Mutating an antibody against a methylmalonyl-CoA epimerase

The starting design was an antibody Fv, modelled against methylmalonyl-CoA epimerase from Thermaceae. It sat across a patch of loops and helices, held mainly by the second binding loop of its heavy chain, CDR-H2, and the third of its light chain, CDR-L3. Every structure and binding outcome here came from computation, and none was measured. Residues are numbered sequentially along each chain, not by an antibody scheme.

The target sequence: MRLHHVGIAVEDLEEAKARYLLLGFSPLAEGEVAAQGVRVAMLRGEGETLLELLAPLGPDTPVGRFLERRGPGLHHLAFATGQIEEDLARLKAEGAKLIDEVPRPGFGGHRVAFLHPAFGLGVLWELVEA

The starting design: VH: QVQLVQSGAEVKKPGSSVKVSCKASGGTSSSIDASWVRQAPGQGLEWMGSIDTEYDARNYAQKFQGRVTITADESTSTAYMELSSLRSEDTAVYYCARNYQLRYDHWGQGTLVTVSS VL: DIQMTQSPSSVSASVGDRVTITCRASQGIANALNWYQQKPGKAPKLLIYAASSLQSGVPSRFSGSGSGTDFTLTISSLQPEDFATYYCQQQIYLDTFGQGTKVEIK

Here is the predicted structure of the unmutated complex.
């Protein structure tokens, strides 16, 4: 799998976008993922790996709870796969701890599944069907 | 000082269900990330499953898949484990444990569940 | 599931003895290996986490080592309160415990 994006939890999406512009990143796409309760901005730099800025749509959302507990910062690593169901089934059979047992909708119509950060050695891992 | 207090001992008939509670107190968090570990008489420790309330994630040992349900009530800092279709082999002490940074640093006192006809 | 294999299953020892217990994981678990002590009728107690880190309040005669698949718990000088059953455990995969090692008085 290749590293698709680094997810970053932020309180103010527009402020965060402006900050990363100073590093030469530019907006690629933006929108809401209602099922996850977030507004997402995908930023592009010079490399293949993207930055995904995540702002919560409300305090009682996964990213809202993350911000309350941990503050803004690195949220997850996302790995691209062309076969998300097969990879998820394989990881589950190997005894991986899951957040999502089945893929669910993510940003841009891509299906996603999160692994529990215990399996990622403290890092939240996301599979992205791309 | 975190303390985990479990519900009292139970005697159950085969085919019934049991629900054990685990209340956390003395912590700084309102949520309870509980794991459930049982021990049959004279046997070792056997993990049943865990809940992670941050991610609303539940993971169960394959042996218990379909029979165990683990839930939490964040408003009361209480976790629950329900085991259905009880059989005599389910006679054990059931422990809850707080999962903290990949370790069980606090354990409840245990709940004896006896399954007999 | 990840199998955790402990050796020996039991050991007879005297106060003052050095006791070594091994734990082998069926797959690599980095340093994410915990050790617990359990006395009869009591809940388990965390001794060592992350293979070698001593839990607060645990005497320094307990030590842990290893990484990957092979791990060791050592009691440098056995005390009367150390007669118990010891379990290794991992939880980066679906949690598994070793079968236990009973340390008995000789």

On the heavy-chain side, Ser31 hydrogen-bonded to the target's Arg69, and Glu54 formed salt bridges with Arg69 and Arg70. Heavy-chain Asp52 hydrogen-bonded to target His116, while Tyr55 lay against Ile99, Pro117 and Leu124 of the target. Heavy-chain Ala57, Asn59 and Leu102 met target Ile99, the Lys97–Leu98 stretch and Ala118, respectively.

On the light-chain side, Ile92 rested on target Leu121, and Tyr93 on target Gly95 and Phe119. Light-chain Leu94 made a backbone-to-backbone hydrogen bond with Gly95. The target's Lys97 was held by the backbone of light-chain Gln91 and a salt bridge from light-chain Asp95.

The first mutant, light-chain L94F, was predicted to leave binding about where it was. Phenylalanine kept leucine's backbone bond and packing with target Gly95 and also reached Lys97, as did heavy-chain Trp47. The extra contact brought no clear benefit, perhaps because this position worked mostly through its backbone. The starting design remained the running best.

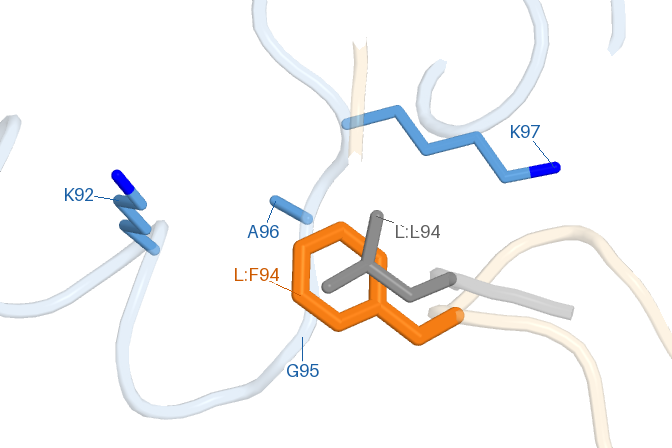
Light-chain L94F beside target Gly95 and Lys97, with the old side chain in gray, the new one in orange and the target's residues in blue. Here and below, any dashes link polar atoms that lie close in one sampled model; a bond that most other predictions lack is treated as absent in the text.

Heavy-chain E54A with heavy-chain L102R was predicted to destabilize the complex severely. The mutant could not be placed reliably on the target, so there were no new contacts to read. Alanine could not make Glu54's salt bridges to target Arg69 and Arg70, and arginine put a long, positive side chain where leucine had met target Ala118. Either could have been responsible, and both were dropped.

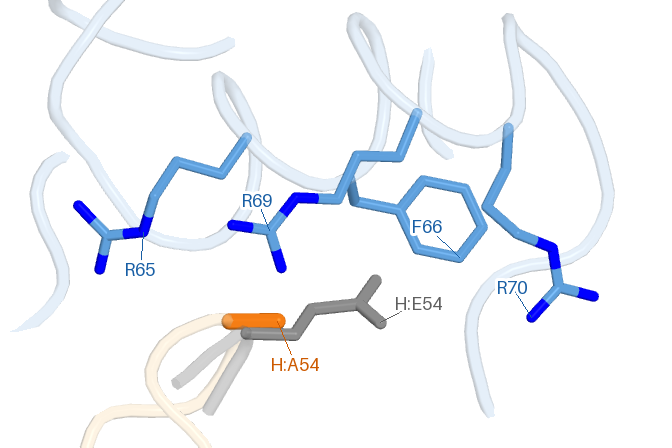
Heavy-chain E54A near target Arg69 and Arg70.

Pairing heavy-chain A34M with heavy-chain L102D was predicted to improve binding. Position 34 had no consistent contact with the target as either residue, and Asp102 only grazed target Ala118, where leucine had packed. The contacts did not explain the gain. Methionine may have filled space within the antibody, or an acid may have suited this rather basic patch, but the two could not be separated. This mutant became the running best.

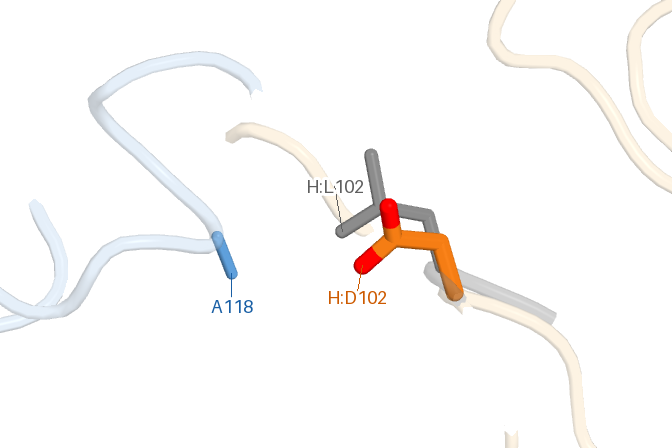
Heavy-chain L102D next to target Ala118.

Heavy-chain S31A was expected to make little difference. By then the serine only brushed target Arg69, and alanine did the same. The hydroxyl seemed to be contributing little, and serine stayed.

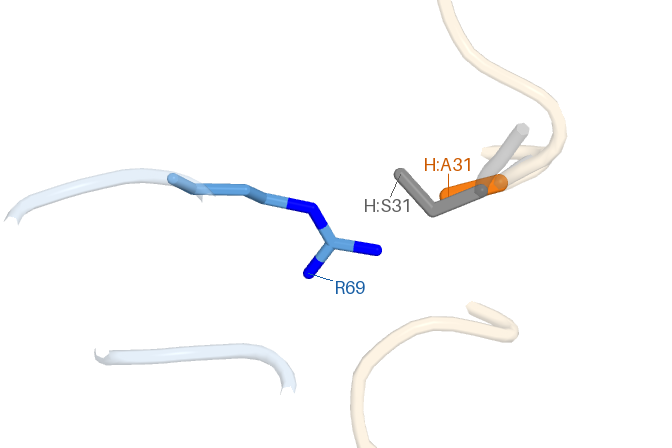
Heavy-chain S31A next to target Arg69.

Light-chain I92L was predicted to stabilize the complex. Isoleucine had rested on target Leu121, and leucine kept that contact while adding Phe119. The two side chains are the same size, but leucine branches one carbon farther from the backbone, which may have let it settle better against this hydrophobic surface. The mutation joined the running best.

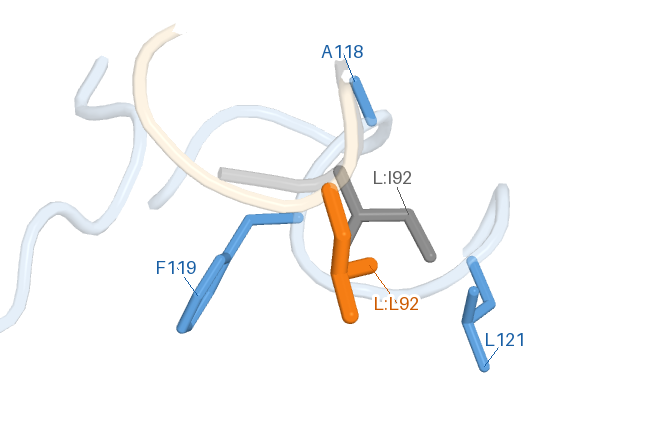
Light-chain I92L beside target Phe119 and Leu121.

The next mutant combined heavy-chain D105E with light-chain L94P and was expected to hurt binding badly. Heavy-chain position 105 stayed clear of the target, but Pro94 lost leucine's backbone bond and packing with target Gly95. The antibody shifted, breaking the salt bridge from heavy-chain Glu54 to target Arg69 and the bond from light-chain Gln91 to target Lys97. New contacts, including a salt bridge from heavy-chain Glu74 to Arg69, did not compensate. Proline has no backbone NH and restricts a loop's shape, which made it the likelier cause, though it was not tested alone. Neither mutation was kept.

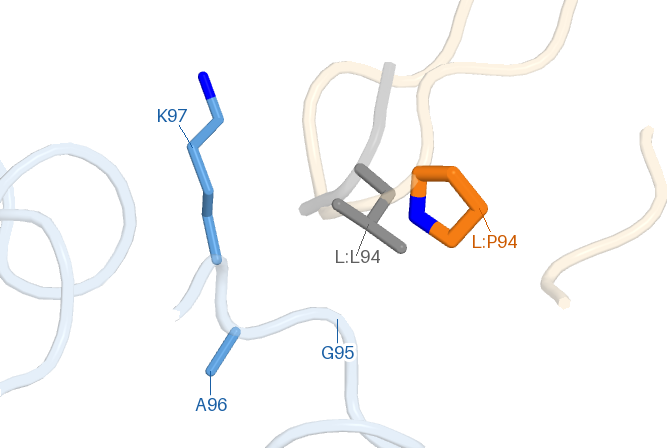
Light-chain L94P beside target Gly95, Ala96 and Lys97.

Heavy-chain D102L together with light-chain Y93F was predicted to impair binding sharply. The restored leucine lay against target Ala118 again. Phe93 held on to target Gly95 and Phe119 but lost tyrosine's contact with Glu94, and light-chain Leu92 came away from Phe119. The tyrosine hydroxyl may have helped seat the loop, but losing Asp102 could also have mattered. The running best stood.

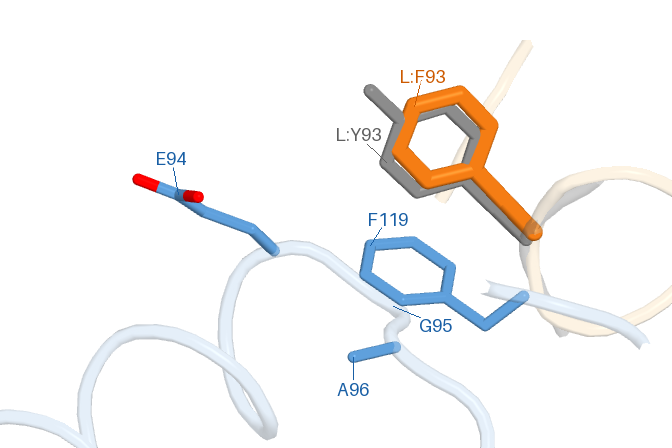
Light-chain Y93F among target Glu94, Gly95 and Phe119.

A large loss of binding was predicted for heavy-chain D52F with heavy-chain D56E, and the model found no dependable placement for this mutant. Asp52 had hydrogen-bonded to target His116, something a bulky phenylalanine side chain cannot do, whereas Asp56 had only skimmed target Ile99. That made position 52 the stronger suspect, without proving the case. Both aspartates stayed.

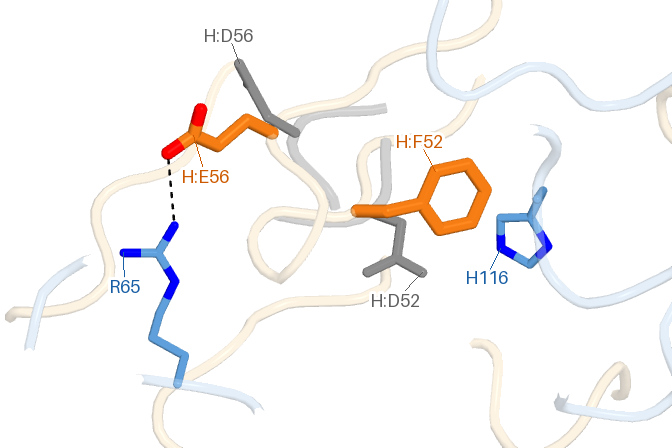
Heavy-chain D52F and D56E, with target Arg65 and His116.

With heavy-chain S31T, predicted binding was essentially unchanged. Serine had no lasting contact in this running best, while threonine hydrogen-bonded to target Arg69. An exposed bond to a flexible arginine competes with water, which may be why it earned so little. Threonine was not carried forward.

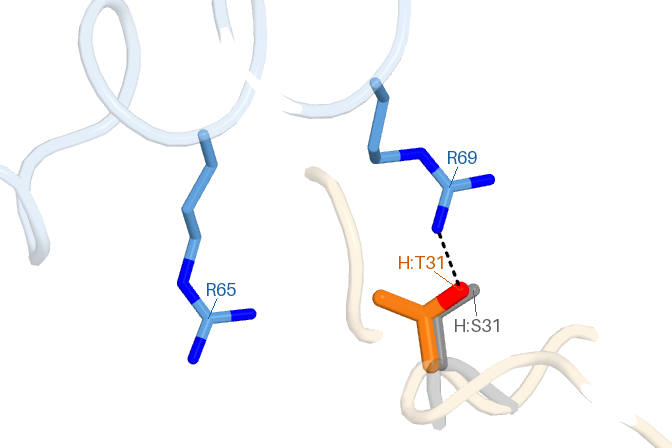
Heavy-chain S31T near target Arg65 and Arg69.

Heavy-chain E54W plus light-chain Y93I was predicted to destabilize the complex greatly, leaving its arrangement uncertain. Tryptophan removed the charge that had paired with target Arg69 and Arg70. Isoleucine replaced the broad ring that had covered target Glu94, Gly95 and Phe119 with a shorter, branched group. This mutant alone could not tell those effects apart, and it was set aside.

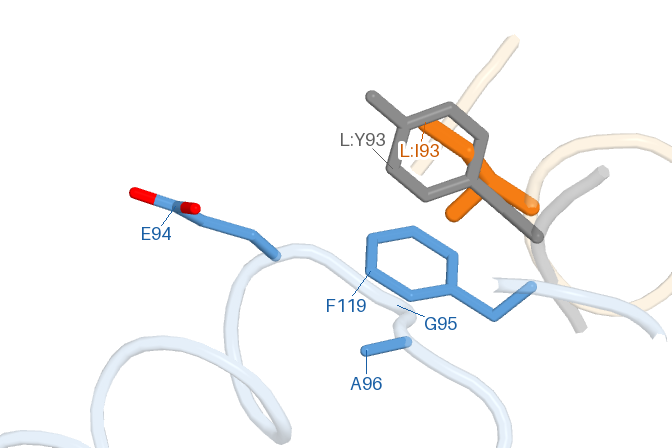
Light-chain Y93I among target Glu94, Gly95 and Phe119.

Heavy-chain Q101E with light-chain A32V was expected to help binding. Neither glutamine nor glutamate at 101 made steady contact with the target, while Val32 just reached target Leu121, which alanine had not. Valine may have extended the hydrophobic patch, and the added negative charge may have acted at a distance, but the contacts offered little evidence. Both mutations entered the running best.

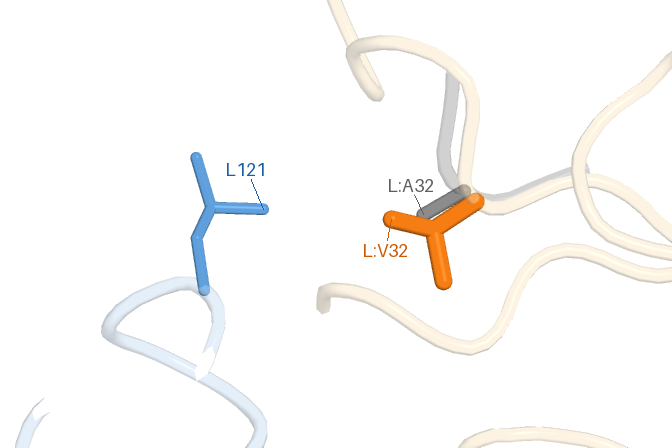
Light-chain A32V next to target Leu121.

Light-chain V32Y was predicted to impair binding. Tyrosine pressed against target Leu121, which valine had hardly reached, but light-chain Leu92 lost its hold on both Phe119 and Leu121. The large ring apparently crowded out a neighbor that had been making better use of that surface. Valine stayed.

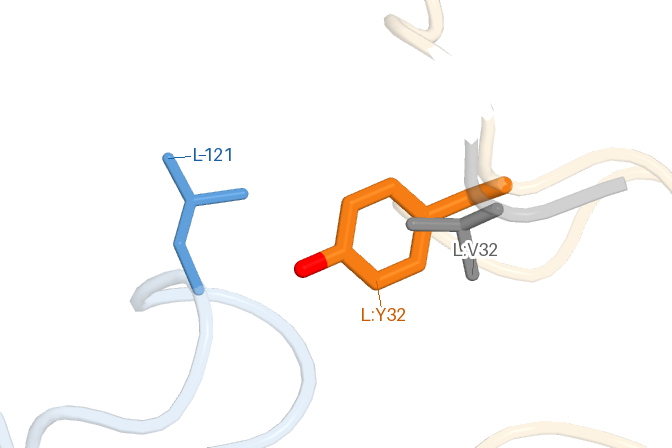
Light-chain V32Y next to target Leu121.

On its own, heavy-chain E54W was expected neither to help nor to hurt. Tryptophan gave up the salt bridges to target Arg69 and Arg70 and lay against Arg65 and Arg69 instead, while heavy-chain Tyr55 gained contact with target His116. Aromatic rings pair well with arginine, so one kind of interaction may have replaced another. This also pointed to light-chain Y93I as the main problem in the earlier pair, although the background had since changed. The running best kept Glu54.

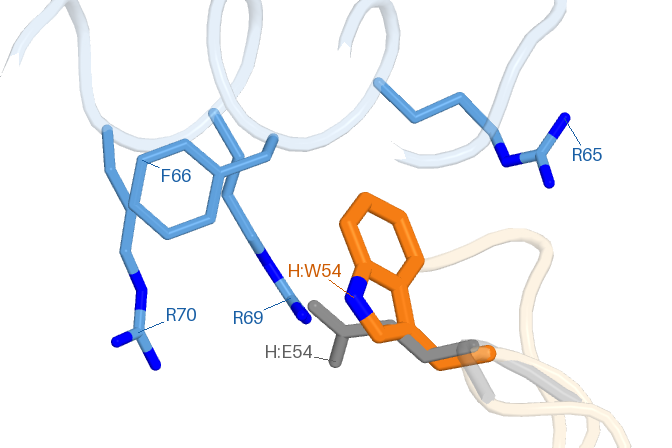
Heavy-chain E54W among target Arg65, Arg69 and Arg70.

Combining heavy-chain Y55I with light-chain Y93E was predicted to impair binding severely, and no trustworthy complex emerged. The heavy-chain tyrosine had covered target Ile99 and Pro117, and the light-chain one Gly95 and Phe119. Both rings went at once, and the glutamate would have brought charge to a largely nonpolar spot, so the blame could not be divided. The tyrosines were retained.

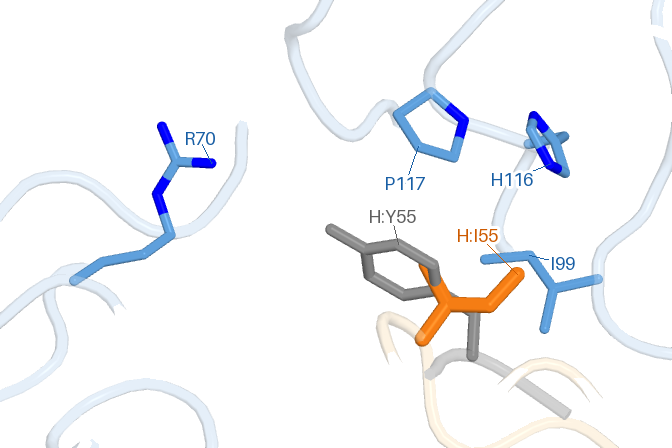
Heavy-chain Y55I near target Ile99, His116 and Pro117.

Heavy-chain N59M had no clear predicted effect. Methionine still lay along target Lys97 but lacked asparagine's hydrogen bond to the Leu98 backbone. Elsewhere, heavy-chain Tyr55 gained contact with target Leu124, and heavy-chain Glu54 stopped packing against Arg69. The gains and losses may have cancelled, and asparagine stayed.

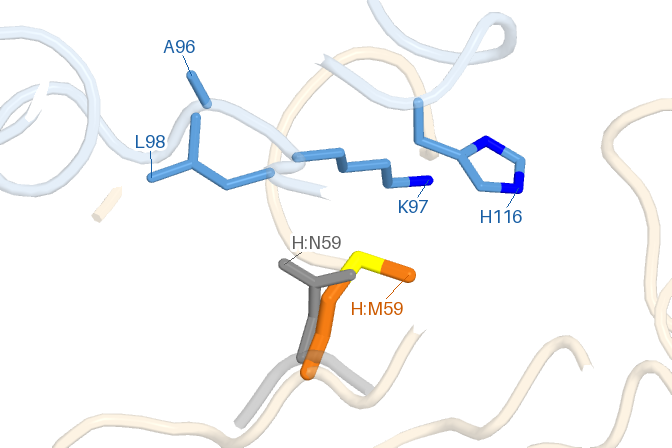
Heavy-chain N59M beside target Lys97 and Leu98.

Heavy-chain D102L with light-chain L92I, restoring two original residues, was expected to hurt. Leu102 regained its packing on target Ala118, and Ile92 touched both Phe119 and Leu121, as leucine had, while light-chain Leu94 lost a contact it had acquired with target Lys97. The result agreed with the earlier gains, but the contacts explained little. They did suggest that leucine's advantage at 92 was subtler than simply reaching Phe119. Neither reversal was kept.

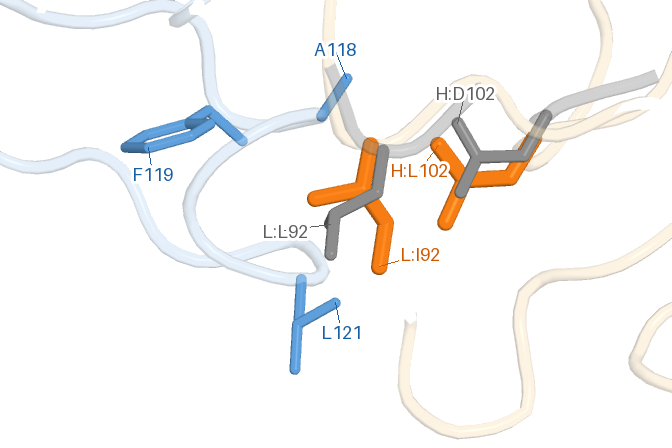
Light-chain L92I and heavy-chain D102L, with target Ala118, Phe119 and Leu121.

The best design overall therefore carried heavy-chain A34M, Q101E and L102D, and light-chain A32V and I92L. It was predicted to bind far better than the starting design, and its interface was modelled with confidence.

The final design: VH: QVQLVQSGAEVKKPGSSVKVSCKASGGTSSSIDMSWVRQAPGQGLEWMGSIDTEYDARNYAQKFQGRVTITADESTSTAYMELSSLRSEDTAVYYCARNYEDRYDHWGQGTLVTVSS VL: DIQMTQSPSSVSASVGDRVTITCRASQGIANVLNWYQQKPGKAPKLLIYAASSLQSGVPSRFSGSGSGTDFTLTISSLQPEDFATYYCQQQLYLDTFGQGTKVEIK

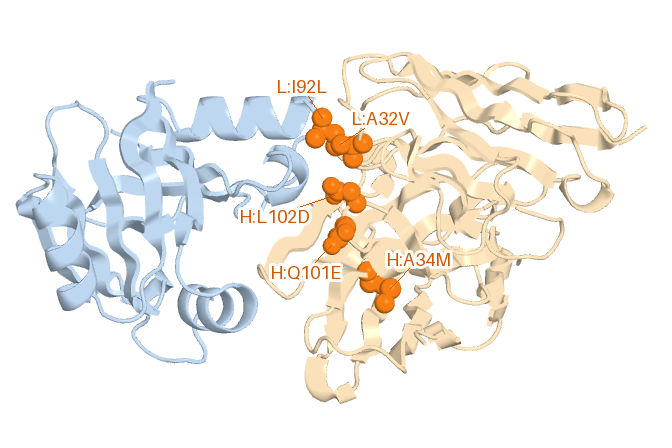
The whole final complex, with the target in pale blue, the antibody in pale orange and the side chains that differ from the start as orange spheres.

So what did this target want? On the light chain, the predictions favored leucine at 92 against target Phe119 and Leu121, with a small neighbor such as valine at 32. They favored keeping tyrosine at 93, since every mutant that replaced it fared far worse, though always with a second mutation. Position 94 accepted leucine or phenylalanine, both preserving the backbone bond to target Gly95. Light-chain Gln91 and Asp95 held target Lys97 in the final design but were never varied.

On the heavy chain, the predictions favored keeping Asp52 at target His116 and Tyr55 over Ile99 and Pro117, again on evidence from paired mutations. Position 54 could meet the target's arginines with glutamate or tryptophan, and positions 31 and 59 tolerated the changes tried. Met34, Glu101 and Asp102 came with predicted gains, though none was isolated. The changes to avoid, as far as these predictions went, were a large ring at light-chain 32, proline at light-chain 94, a bulky nonpolar residue at heavy-chain 52, and the loss of either interface tyrosine.